Changing a nanobody against maize NUP96

The surface this nanobody covers on the maize nuclear pore complex protein NUP96 is mostly helical, with a hydrophobic patch bordered by many acidic side chains and an adjoining loop.

The target sequence is: MHEALALYHEYYGDKQGALENLIQCGNWKKAHTIFVTSVAHSMFLSSNHQEVWRITSALENHKYEIADWDLGAGIYIDFYVLKNSMQERNAMDDSGSLEEMSESCGSFFGRLNESLLVWGSKLPVESRACYSKMAEELCALLVDTPSETLNLPMGCLLMMLNAPVPDESRSSYLQDALSVFTEILCSDP

The starting nanobody is: QVQLQESGGGLVQAGGSLRLSCAVSGSISRLYRMDWYRQAPGKQRELVASLILNDYTYYADSVKGRFTITRDNAKNTVYLQMNSLKPEDTAVYYCHALVLLRGPNGEFAFYWGQGTQVTVSS

All structures and effects on binding here come from computation, not experiment. Residues are numbered sequentially along each chain, without an antibody numbering scheme. Each candidate is made from the running best and compared with it, and changes always refer to the binder.

The first candidate, Tyr56Phe+Phe108Met, is predicted to bind more tightly. In CDR2, position 56 trades a hydrogen bond to target Glu103 for packing against Glu103, Ser104 and Ser107. In CDR3, the flexible methionine keeps phenylalanine's target partners: Trp53, Tyr80, Val81 and Asn84. Framework Gln44 also gains hydrogen bonds to the target loop at Asp93 and Asp94. Neither change can be credited separately, and both are carried forward.

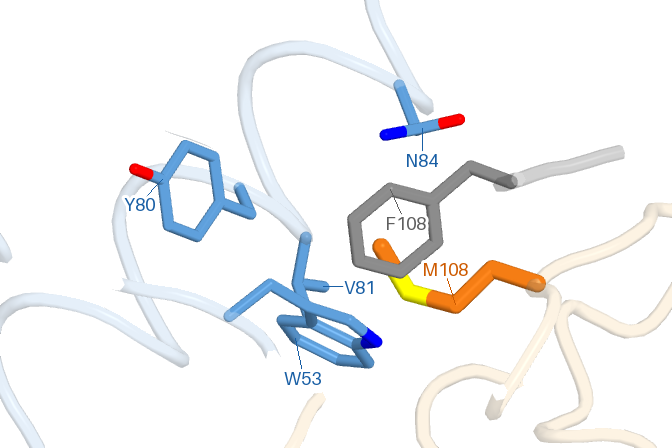
Phe108Met beside target Trp53, Tyr80, Val81 and Asn84, with the old side chain gray, the new one orange and target residues blue. Dashes in these pictures mark polar contacts in a single prediction; the text counts only contacts that most of the models share.

With Tyr32Leu+Ile52Leu+Leu53Val, predicted binding is greatly reduced, and no reliable complex emerges. Tyr32 in CDR1 had rested against target Trp53, Ile77 and Val81 and hydrogen-bonded to Glu60. In CDR2, Leu53 had met target Asp78 and Val81, while Ile52 only grazed the surface. Shortening two side chains around Val81 may loosen the fit, though the three effects cannot be separated.

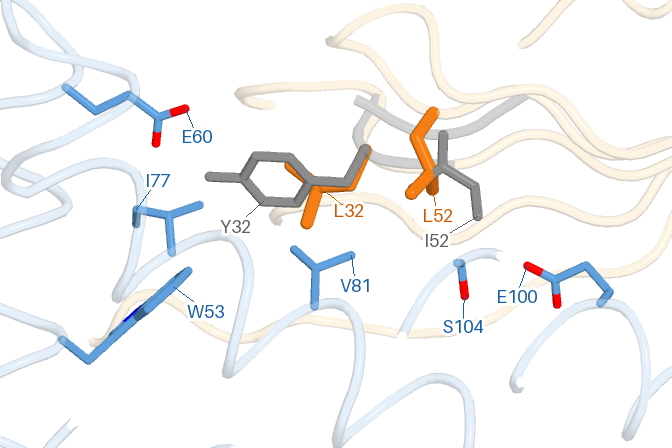
Tyr32Leu+Ile52Leu overlaid on the earlier pose, with target Trp53, Glu60, Ile77 and Val81.

Arg33Gly+Asn54Asp+Leu100Ile has a strongly negative predicted effect and leaves the binder's placement uncertain. Glycine gives up the CDR1 arginine's salt bridge to target Glu100, aspartate brings negative charge near target Asp70, and isoleucine reshapes a CDR3 contact with target Trp53. Any of these could contribute.

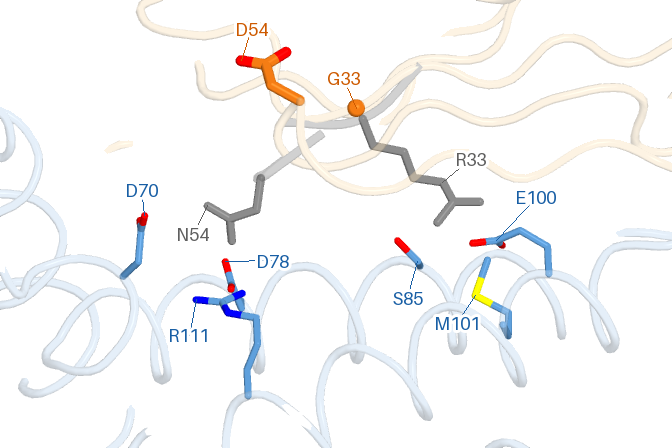
Arg33Gly+Asn54Asp overlaid on the earlier pose, with target Asp70, Asp78, Ser85 and Glu100.

Arg30Ile is predicted to be very harmful, with no dependable binding geometry. This CDR1 arginine had formed a salt bridge with target Glu60 and a hydrogen bond with Asn61. Isoleucine can make neither, which suggests that this spot needs a long, positively charged side chain.

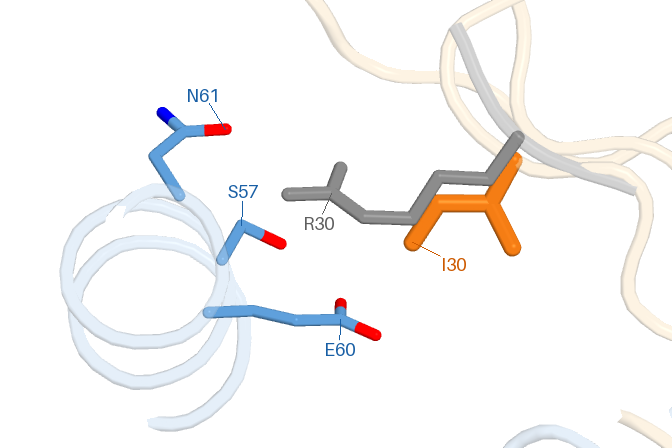
Arg30Ile overlaid on the earlier pose, with target Ser57, Glu60 and Asn61.

Arg30Ser+Arg33Thr is predicted to bind far more weakly and cannot be placed with confidence. The small, neutral replacements forfeit the salt bridges to target Glu60 and Glu100. This agrees with a need for Arg30, but says little about position 33 alone.

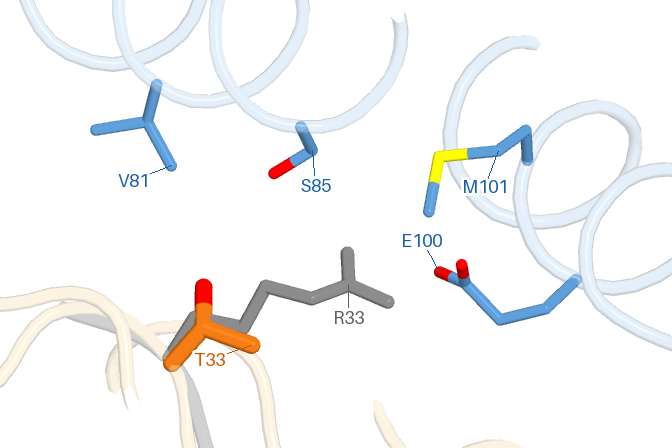
Arg33Thr overlaid on the earlier pose, with target Val81, Ser85 and Glu100.

For Tyr32Lys, predicted binding is sharply reduced, and the modelled complex is unreliable. Lysine could in principle pair with target Glu60, but it lacks the ring that covered Trp53, Ile77 and Val81. A charge probably sits poorly among those nonpolar neighbors.

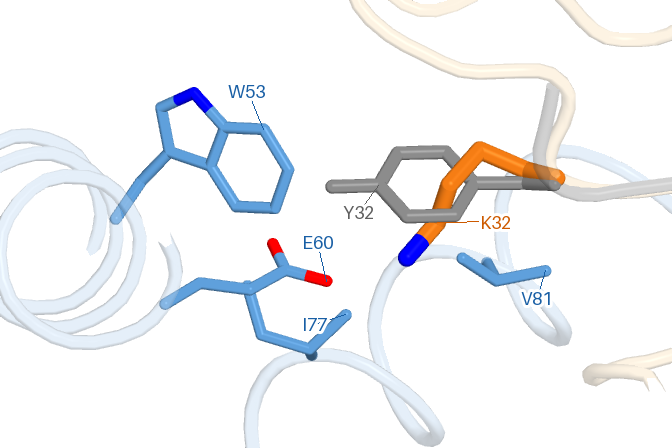
Tyr32Lys overlaid on the earlier pose, with target Trp53, Glu60, Ile77 and Val81.

The CDR3 pair Leu98Met+Phe110Ile has a large negative predicted effect, without a trustworthy pose. Leu98 had touched target Val81, and Phe110 had lain along Ser85 and Glu88. Both replacements are hydrophobic, so shape may matter at one or both positions.

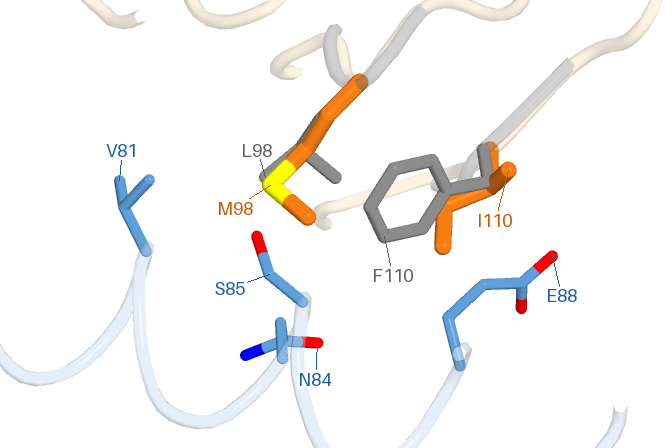
Leu98Met+Phe110Ile overlaid on the earlier pose, with target Val81, Asn84, Ser85 and Glu88.

Asn54Tyr is predicted to be helpful. The CDR2 asparagine had only brushed target Asp70, and the tyrosine only brushes target Lys63. A ring offers more surface for packing, but these faint contacts do not explain the gain. Tyr54 joins the running best.

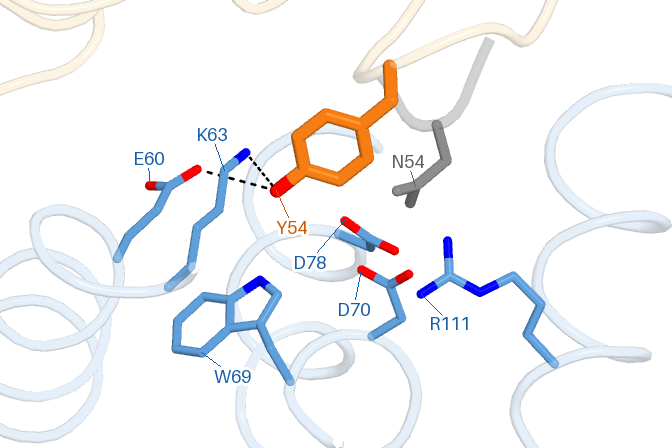
Asn54Tyr with target Lys63, Asp70, Asp78 and Arg111.

Asn105Asp leaves predicted binding essentially unchanged. Neither side chain keeps a lasting contact with the target from this CDR3 position, so the added charge presumably has little to act on. Asn105 stays.

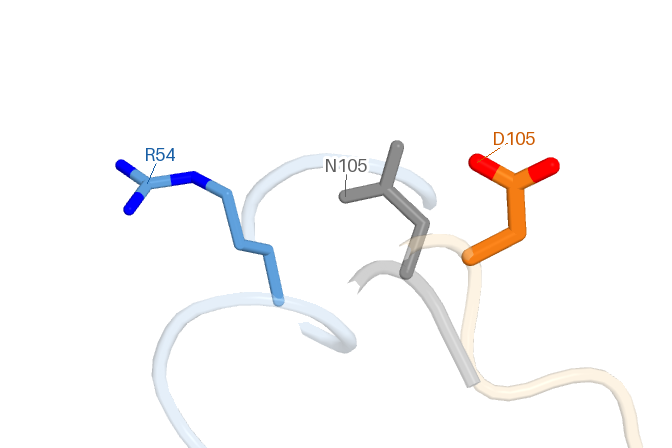
Asn105Asp with target Arg54.

With Arg33Val, the predicted effect is strongly negative, and no convincing complex forms. Arg33 had mixed surroundings: it leaned on target Ser85 and paired with Glu100, but lay close to the like charge of Arg89. Valine removes both attraction and repulsion, and in this sequence the loss appears to dominate.

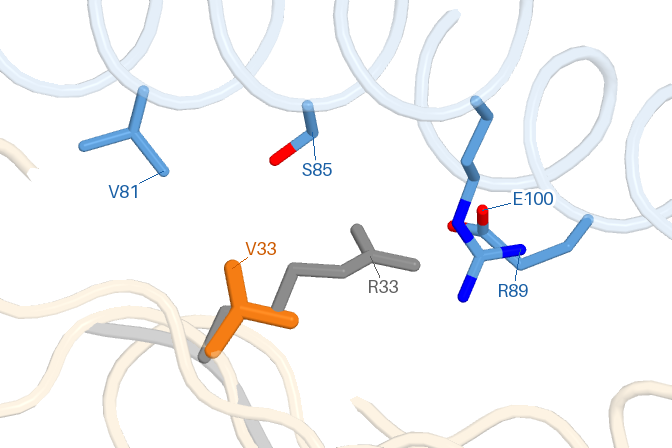
Arg33Val overlaid on the earlier pose, with target Val81, Ser85, Arg89 and Glu100.

Arg33Val+Asp55Gly+Arg102Glu is predicted to bind more tightly. Val33 makes only glancing contact with target Val81, Ser85 and Arg89, while position 55 in CDR2 and position 102 in CDR3 have no steady partner before or after. Framework Arg45 gains a salt bridge to target Asp94. Since Arg33Val alone was predicted to be very harmful, one or both companion changes must reverse the outcome. Glycine might let CDR2 settle differently, but the contacts do not establish a cause. The salt bridge from position 33 is evidently dispensable in this setting, and all three changes are carried forward.

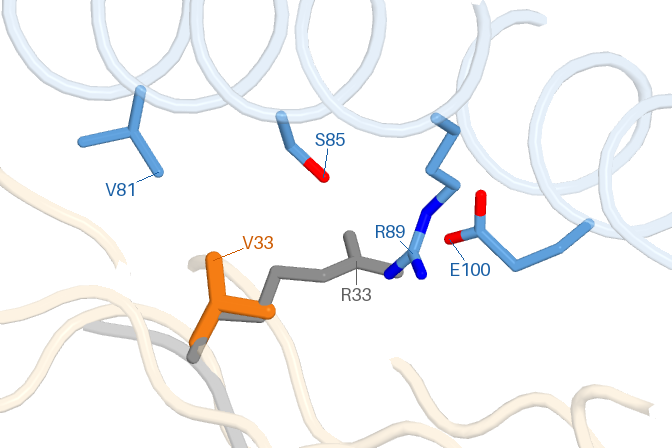
Arg33Val with target Val81, Ser85, Arg89 and Glu100.

Predicted binding is greatly reduced by Tyr32Asn+Ile52Asn+Phe110Tyr, which yields no credible pose. The changes remove Tyr32's ring from the hydrophobic patch, make the lightly engaged position 52 polar, and add a hydroxyl near target Ser85 and Glu88. Losing the ring is a likely contributor, though it is not isolated here.

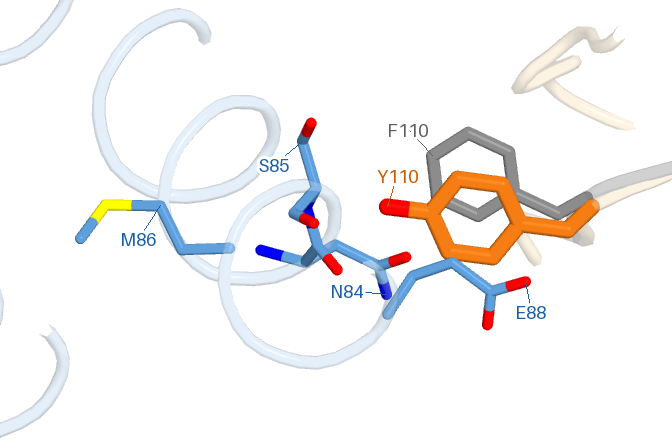
Phe110Tyr overlaid on the earlier pose, with target Asn84, Ser85 and Glu88.

Tyr54Phe is predicted to be harmless, with no clear gain. In the running best, Tyr54 now lies against target Asp78 and Arg111 and hydrogen-bonds to target Ser107 and the backbone of target Phe108. Phenylalanine keeps the packing and loses both bonds, suggesting that the ring matters more than its hydroxyl. Tyr54 is retained.

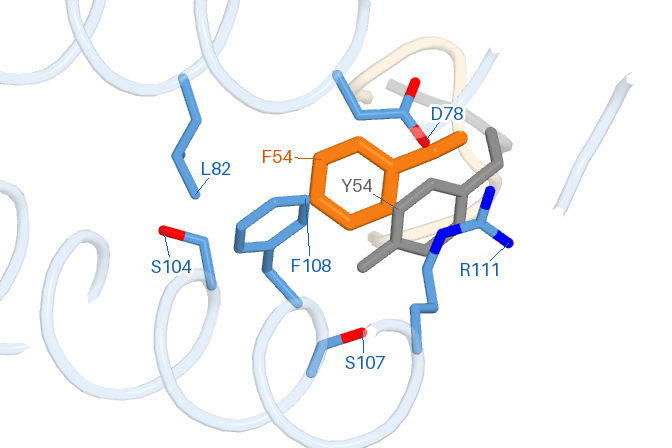
Tyr54Phe with target Asp78, Ser107, Phe108 and Arg111.

For Val33Ile, predicted binding is about the same. The larger side chain makes firmer contact with target Val81, while binder Leu98 loses touch with target Asn84. These shifts may offset each other, and Val33 remains.

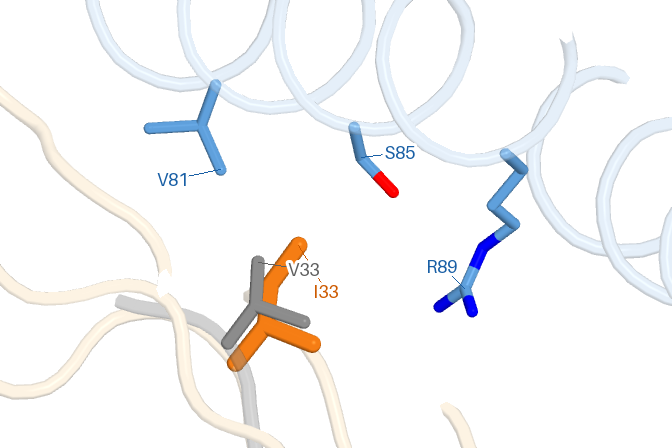
Val33Ile with target Val81, Ser85 and Arg89.

Tyr32Val is predicted to bind more weakly. Valine still reaches target Val81 but loses Trp53, Ile77 and the hydrogen bond to Glu60. Binder Arg30 also loses its hydrogen bonds to the target's Asn61 and Ser57 backbone, along with its packing against Glu60. Tyrosine therefore seems both to cover the patch and to help position Arg30.

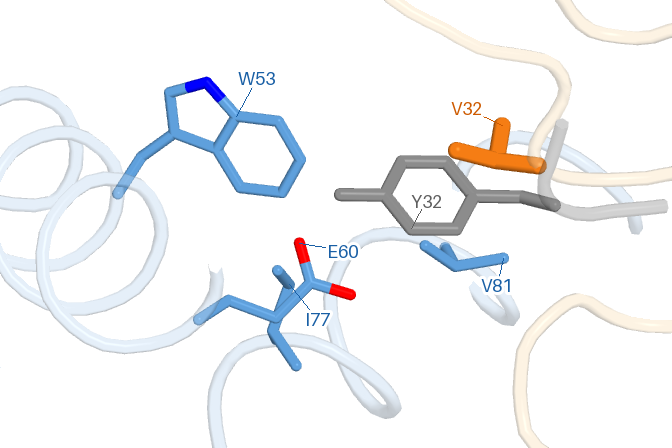
Tyr32Val with target Trp53, Glu60, Ile77 and Val81.

Asp35Glu+Gly106Phe has a roughly neutral predicted effect. Position 35 in CDR1 keeps its salt bridge to target Arg89. Phe106 in CDR3 preserves a backbone hydrogen bond to target Trp53 and adds packing against Trp53, Arg54, Ser57 and Ala58, while binder His96 loses its hydrogen bond to target Glu88. Extra contact does not guarantee a gain, and neither change is kept.

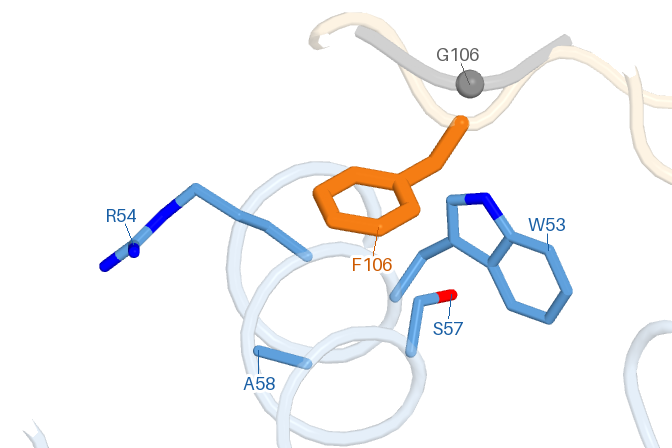
Gly106Phe with target Trp53, Arg54, Ser57 and Ala58.

With Met108Leu, predicted binding is effectively unchanged. Leucine holds on to target Trp53 and Asn84 but no longer meets Tyr80 or Val81. The position seems to accept different hydrophobic shapes, and Met108 stays.

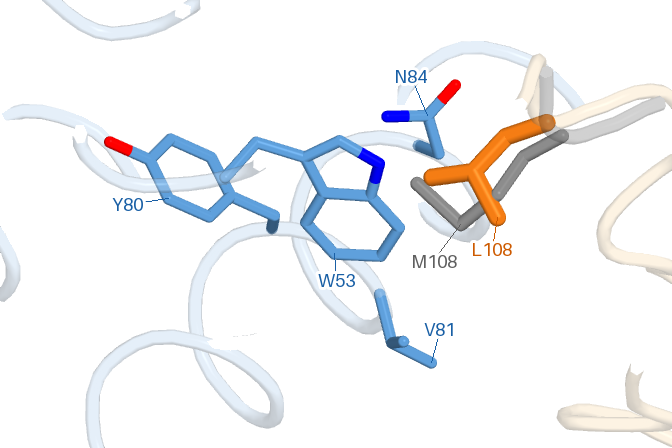
Met108Leu with target Trp53, Tyr80, Val81 and Asn84.

The best design overall carries Arg33Val+Asn54Tyr+Asp55Gly+Tyr56Phe+Arg102Glu+Phe108Met. It has a confidently modelled interface and is predicted to bind much more tightly than the starting nanobody.

Its sequence is: QVQLQESGGGLVQAGGSLRLSCAVSGSISRLYVMDWYRQAPGKQRELVASLILYGFTYYADSVKGRFTITRDNAKNTVYLQMNSLKPEDTAVYYCHALVLLEGPNGEMAFYWGQGTQVTVSS

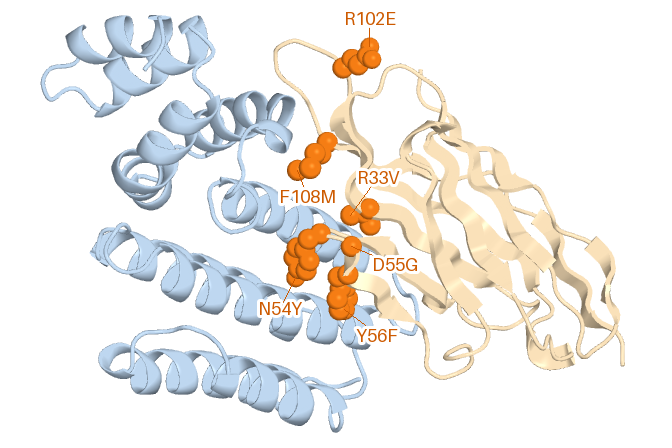
The final complex, with the target pale blue, the binder pale orange and side chains that differ from the start as orange spheres.

Against this target, the predictions most clearly favor two CDR1 residues: arginine at 30, pairing with target Glu60, and tyrosine at 32, covering target Trp53, Ile77 and Val81. They also favor an aromatic ring at binder position 54, beside target Asp78 and Arg111, and accept methionine or leucine at binder position 108. Phe56 accompanies a predicted gain but is never tested alone.

In the final model, binder Leu53, Leu98, Leu100 and Phe110 extend the nonpolar contact, Asp35 pairs with target Arg89, and framework Gln44, Arg45 and Leu47 hold the target loop from Asp93 to Ser95. Their individual contributions remain unresolved.

The predictions argue against removing the charge at binder position 30, putting a smaller or charged side chain at 32, or reshaping 98 and 110 together. At position 33, they favor valine or isoleucine only in the company of Gly55 and Glu102, so those changes are best kept as a set.